Target, plasmid maintenance system killer protein from Arcicella (possibly one domain of it): MIVEFISEELLNLYVGNQKGKPKFQESVLRQYRKVIDLMLSVESIADLRQFKSLNLHALERELVGKFAVRVNMKYRIVFSLIEDEIQIEGILVEDLTDYH

Starting binder, a nanobody of 114 residues, numbered sequentially: QVQLVESGGGLVQAGGSLRLSCAASGSIANAKAVGWYRQAPGKQRELVAAIVGGGPAMYADSVKGRFTLSRDNAKNTVYLQMNSLKPEDTAVYYCNVKDDDFYWGQGTQVTVSS

The two are predicted to dock like this:
């Protein structure tokens, strides 16, 4: 799938490293990158659902229309679905945050 | 495995333009990411621009609207067009390719005089 990032910070966590004081332990960043790599390798959200360890689910209330996948026991990736100009399904990565 | 060679750096006046090139020794068509970083004296290396997979180019906030990242897979080359250059753009610019590992070039110096 196409993967985009809502912020420079989230992009830099994938292609580089954190700036300034580290927010995330290295094990969290390694898993973040593995999940992004998996998103890049699949063709649709339905393919991603087959990876049960990710606990892919839709979010509700103020986050309705967004999804989460597990990074570890504490962290998750929050994302939304996008289409480009040629209607290719994609993911917009919006946050790497704790489960609260 | 992949060797990267940057070129096109130099001295330019503020408001000027430069085009950086990064030649790869192998195919970059299936790279997970390609991009450019820069490091100014006494600062951390920072992201300038990246393409992730087959997605659009994404930019650091400080260069949006002035810099354009592109690639030519047939030539195994990544480009950075830098317009409206400012003295704060002065740095060593590094090409990066991400696959299973990260591959870096040697860097090319860009100096923007006031």
């Amino acid at each position: 799938m196409i993967v985009e990032f809502i912020s420079e910070e989230l992009l830099n966590l994938y292609v580089g490293n954190q700036k300034g004081k580290p927010k995330f332990q290295e094990s969290v960043l390694r898993q973040y990158r593995k999940v992004i790599d998996l998103m890049l390798s699949v063709e649709s959200i339905a393919d991603l659902r087959q990876f049960k360890s990710l606990n892919l689910h839709a979010l509700e209330r103020e986050l309705v229309g967004k999804f989460a996948v597990r990074v570890n026991m504490k962290y998750r990736i929050v994302f939304s679905l996008i289409e480009d100009e040629i209607q290719i399904e994609g993911i917009l990565v919006e946050d790497l945050t704790d489960y609260h | 495995q992949v060797q990267l060679v940057e070129s096109g750096g130099g001295l330019v006046q503020a408001g000027g333009s430069l085009r950086l090139s990064c030649a790869a020794s192998g195919s970059i068509a299936n790279a997970k990411a390609v991009g450019w970083y820069r490091q100014a004296p006494g600062k951390q290396r920072e992201l300038v621009a990246a393409i992730v997979g087959g997605g659009p180019a994404m930019y650091a906030d400080s260069v949006k609207g002035r810099f354009t990242l592109s690639r030519d897979n047939a030539k195994n080359t990544v480009y950075l067009q830098m317009n409206s250059l400012k003295p704060e753009d002065t740095a060593v610019y590094y090409c990066n390719v991400k696959d299973d590992d990260f591959y870096w070039g040697q860097g090319t110096q860009v100096t923007v005089s006031s």

The site spans the target's N-terminal strand (I2 to F5), a helix carrying E8, L11, Y14 and V15, the following loop, and helical residues D37 and L40. The binder's CDR2 lies along the strand, while framework residues L47 and Y37 and CDR3 residue F102 meet V15. Binder K32 and K98 form salt bridges with target D37. All structures and outcomes here are computed, not measured, and real binding may differ.

The predicted binding outlook for M58L is neutral. In CDR2, methionine packs against target F5 and L11, whereas the shorter leucine only grazes L11. The framework also shifts: binder Y37 and E46 lose their polar bonds, while Y37, Q44 and R45 settle against target N17 and K19. These changes may offset each other, and the starting design stays.

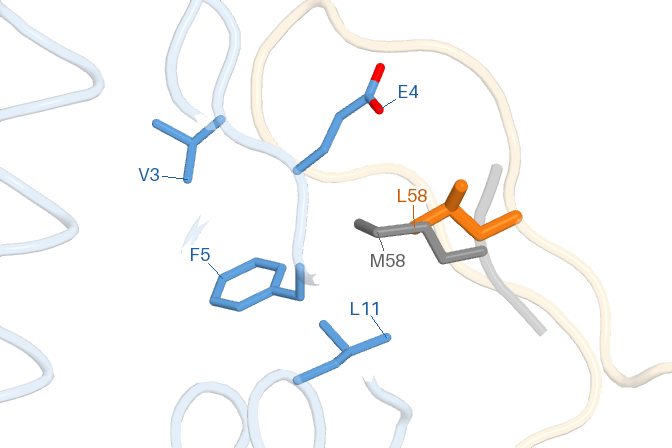
M58L near target F5 and L11, with the old side chain gray, the new one orange and target residues blue. Each close-up shows one of several predicted models, with close polar atoms joined by dashes; the discussion ignores those that don't recur across predictions.

Judged against the best design so far, A33M+G53D+G54D confers much diminished predicted binding and is dropped. The original small residues lightly touch target Y14 and V15 (from 33), L40 (from 53) and I2 (from 54). The variant has no reliable pose, though placing acids beside nonpolar side chains is a plausible cost.

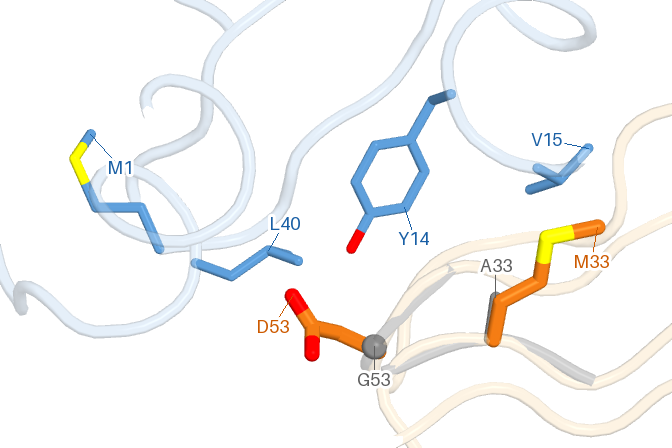
A33M and G53D laid onto the earlier pose, near target Y14, V15 and L40.

With K32I+A33R+F102M engineered in, the binder is expected to be a far looser partner, and the variant is discarded. It cannot be placed confidently on the target. Losing the lysine that pairs with target D37, or putting arginine beside Y14 and V15, could be responsible, as could removing the ring that covers V15.

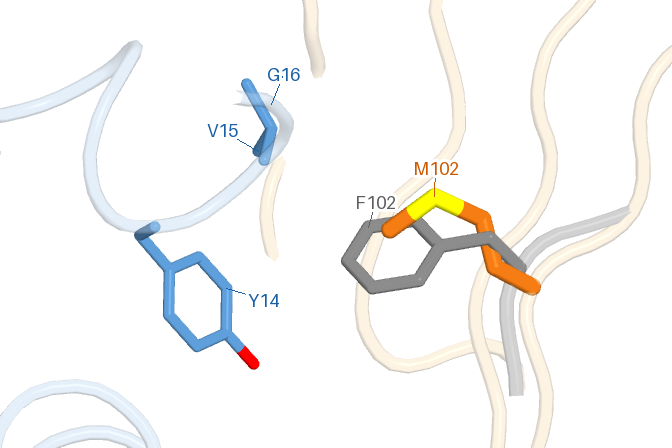
F102M laid onto the earlier pose, near target Y14, V15 and G16.

Relative to the best design so far, G55Y+K98I+F102Y greatly weakens the modelled association and is not kept. Again the pose is uncertain. The mutations add a large ring near target I2, remove the charge that pairs with D37 and add a hydroxyl near V15, but their effects cannot be separated.

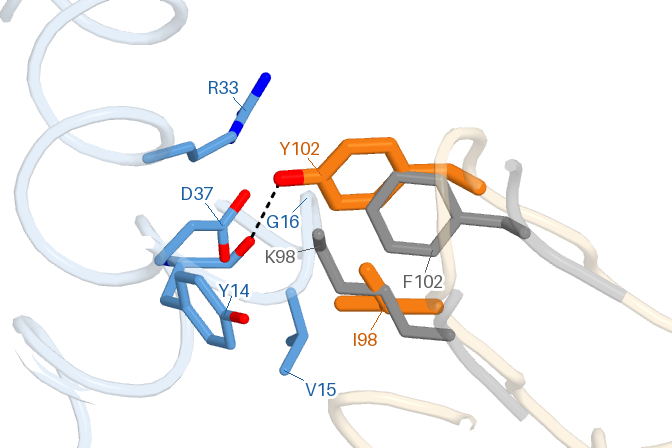
F102Y and K98I with target Y14, V15, G16, R33 and D37.

Given A33M+V52D+P56M, the binder is predicted to bind much worse, so the starting design stands. Binder V52 originally sits among target F5, Y14 and L40, and P56 rests on E4. No dependable pose emerges, but burying an aspartate in that hydrophobic patch is a reasonable suspect.

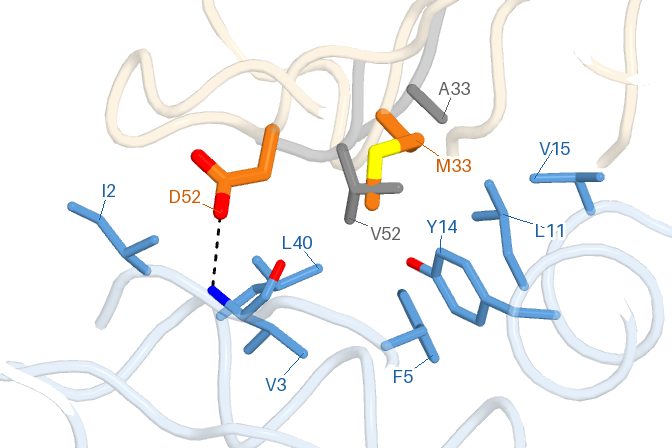
V52D and A33M with target F5, L11, Y14, V15 and L40.

The V52L variant's predicted engagement with the target fades, and it is set aside. Leucine keeps target F5 and Y14 but trades L40 for L11, and the framework shifts toward N17 much as it does with M58L. Since both side chains are hydrophobic, valine's compact shape probably fits this patch better.

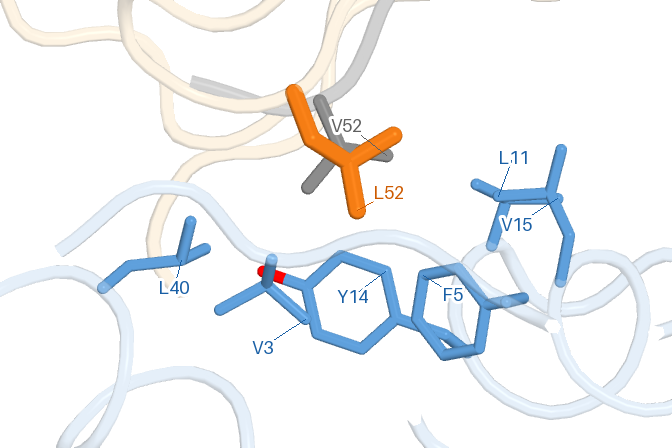
V52L among target F5, L11, Y14 and L40.

For G54I+M58I+F102T, the predicted outlook is positive, and this becomes the best design so far. Binder I54 packs against target I2 and I88, where glycine offered almost nothing. T102 still touches V15 and adds a hydrogen bond to its backbone, which phenylalanine's side chain cannot make. I58 gives up F5 and only brushes L11, and the framework again moves toward N17 and K19. No single mutation can be credited.

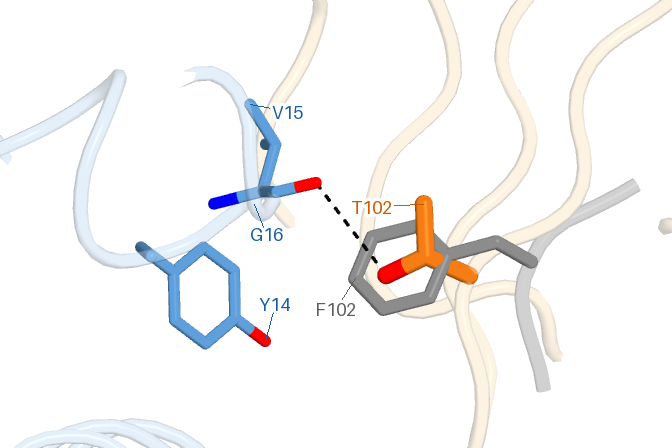
F102T beside target Y14, V15 and G16.

Against this new best, G55R+P56I+T102F sharply diminishes predicted binding and is rejected. Binder R55 packs on target I2 and forms salt bridges with E4 and D84, while I56 loses proline's light contact with E4. F102 exchanges the hydrogen bond for packing on target V15, G16 and R33. The contacts do not explain the loss, though replacing glycine and proline may disturb the shape of CDR2.

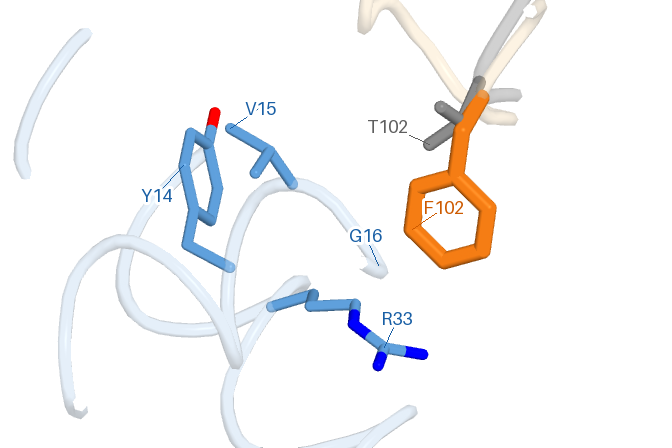
T102F next to target V15, G16 and R33.

I58F+T102F is expected to leave the binder an essentially unchanged partner and is not adopted. The ring at 58 reaches target E8 and L11, and binder V52 and P56 gain packing on Y14 and E4. F102 again swaps the backbone hydrogen bond for broader packing, with no net benefit from the pair.

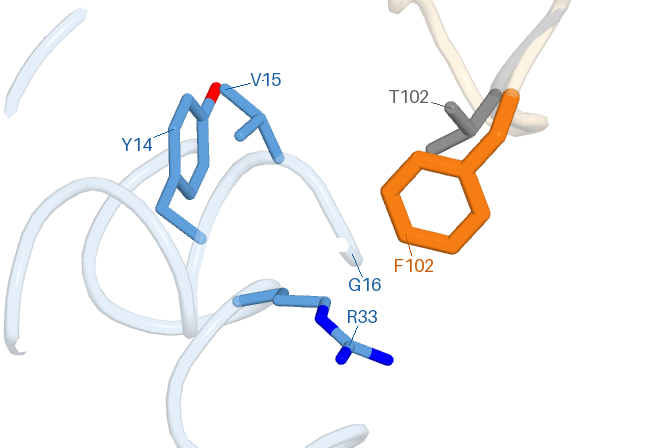
T102F with target Y14, V15, G16 and R33.

I54R+T102F hardly alters the modelled association, so the best design so far stays. Arginine loses isoleucine's packing on target I2 and I88, retaining only a slight touch on I2, and F102 behaves as before. Apparently neither that packing nor the threonine's hydrogen bond is essential, although the phenylalanine may compensate.

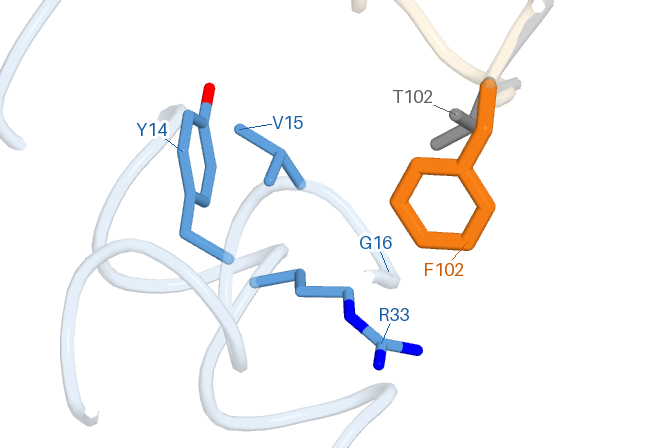
T102F facing target V15, G16 and R33.

With A33V, the binder is predicted to bind better, and the mutation is carried forward. In CDR1, alanine scarcely reaches target Y14 and V15, whereas valine packs against both, probably filling a small hydrophobic gap. Binder Y37 gains a hydrogen bond to target N12, and K98 gains packing on V15 while losing its salt bridge to D37. That bridge therefore seems dispensable here.

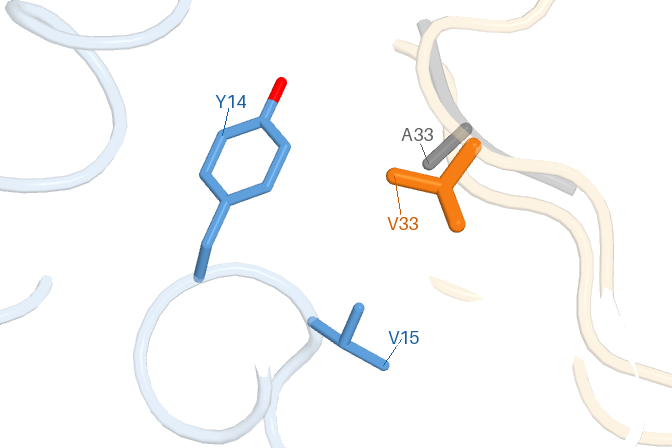
A33V beside target Y14 and V15.

Predicted engagement fades in the D101G+T102F variant, which is not kept. Position 101 in CDR3 makes no stable target contact with either residue, and F102 again replaces the hydrogen bond with packing. Binder K32 loses its bridge to target D37 and leans on Y14, while K98 and W104 come off V15. Glycine may loosen the loop, or phenylalanine may fit less well now that V33 is present.

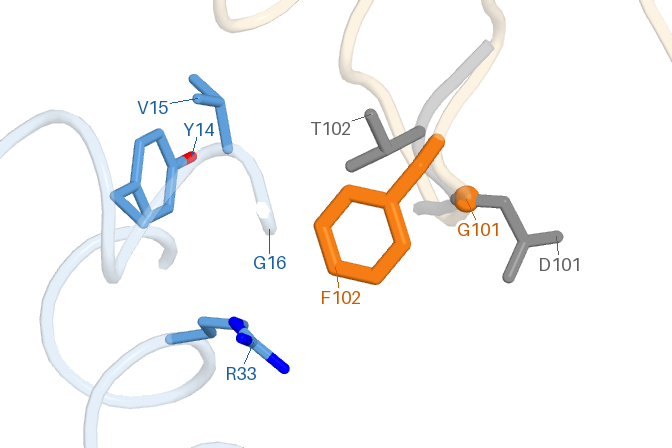
T102F and D101G with target Y14, V15, G16 and R33.

The predicted outlook for I58M+N96M is positive, making it the best design so far. The restored methionine at 58 now lies against target S7 and E8, and binder P56 packs on E4. In CDR3, M96 packs on target V15, which asparagine only skimmed, while T102 and W104 lose their packing there. A flexible nonpolar chain plausibly suits V15, but either mutation could supply the gain.

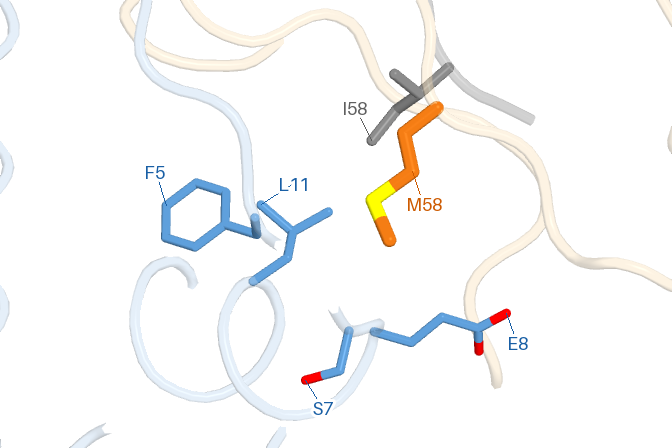
I58M near target F5, S7, E8 and L11.

Judged against that design, K32I+M58Y+K98Y confers far poorer predicted binding and is dropped. Binder I32 touches target Y14 but gives up lysine's salt bridge to D37 and its packing on L40. Y58 hardly reaches E8, while Y98 retains Y14 and V15. Binder Q44 and R45 also lose contacts with target K19 and N17. Leaving D37 without a charged partner may contribute.

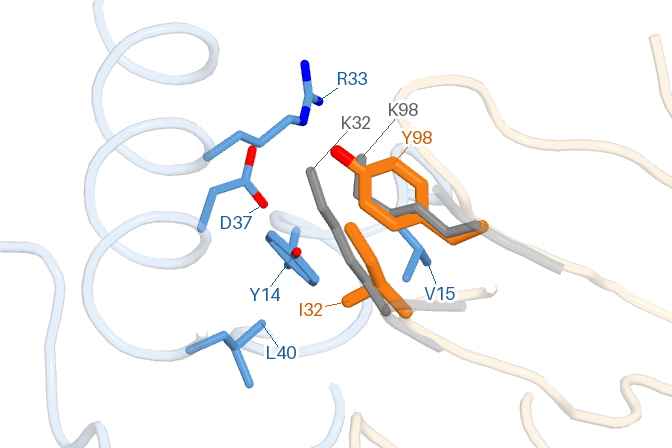
K32I and K98Y with target Y14, V15, D37 and L40.

I54V is expected to make the binder neither a tighter nor a looser partner, and isoleucine stays. The shorter valine only grazes target I2, suggesting that close packing there matters little in this design.

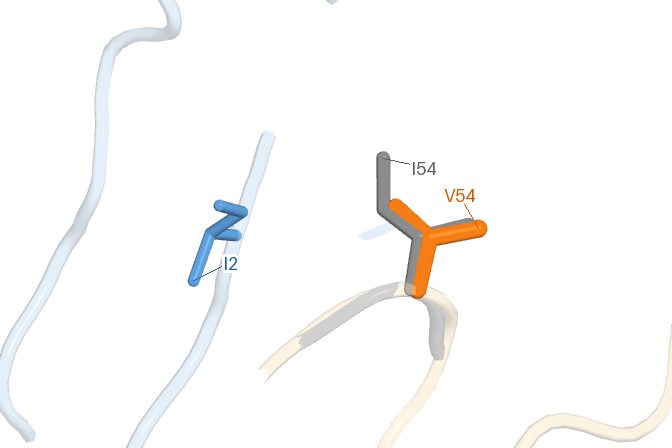
I54V beside target I2.

P56T+K98E greatly weakens the modelled association and is discarded. Threonine has less contact with target E4 than proline does, and glutamate largely withdraws from Y14 and V15, although binder Q44 gains a hydrogen bond to the G20 backbone. Lysine's long hydrocarbon stem probably suits this patch better than an acid, particularly with target D37 nearby, but losing proline may also matter.

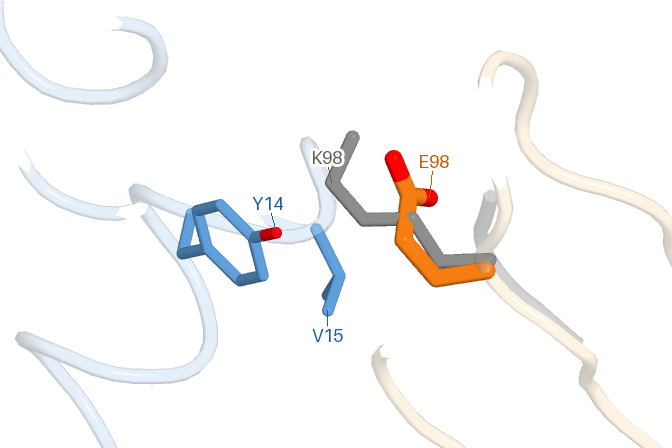
K98E near target Y14 and V15.

The best design overall is A33V+G54I+N96M+F102T, with position 58 back at methionine. It has a confidently modelled interface and is predicted to bind far better than the starting design.

Final sequence: QVQLVESGGGLVQAGGSLRLSCAASGSIANAKVVGWYRQAPGKQRELVAAIVGIGPAMYADSVKGRFTLSRDNAKNTVYLQMNSLKPEDTAVYYCMVKDDDTYWGQGTQVTVSS

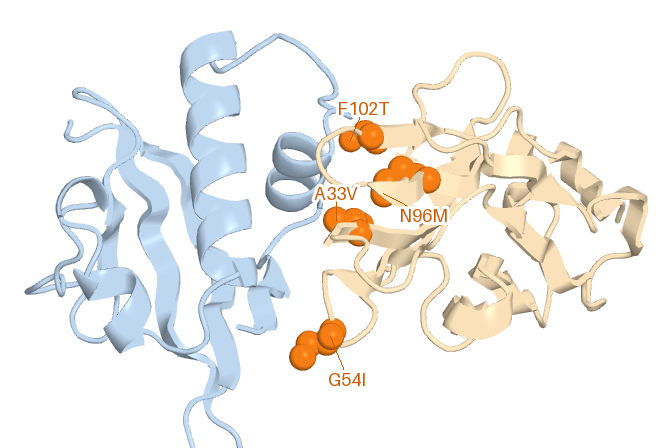
The final complex, with the target pale blue, the binder pale orange and side chains that differ from the start as orange spheres.

The predictions favor close nonpolar coverage of target Y14 and V15, supplied by binder V33, M96 and the stem of K98. Valine at 33 is the only gain shown by a lone mutation, while variants with methionine or arginine there fare badly alongside other changes. Target F5 is best served by compact V52, and target D37 by a positive partner, K32. The framework completes the interface, with L47 on target E8 and L11 and with Y37, Q44, R45 and W104 along N12, N17 and K19.

Binder positions 54 and 58 tolerate several side chains, and 102 accepts threonine's backbone hydrogen bond or, in some backgrounds, phenylalanine's packing. The predictions argue against leucine at 52. More tentatively, because these changes only appear in combinations, they disfavor acids facing the hydrophobic patches, glycine at 101, and replacing K32, G55, P56 or K98.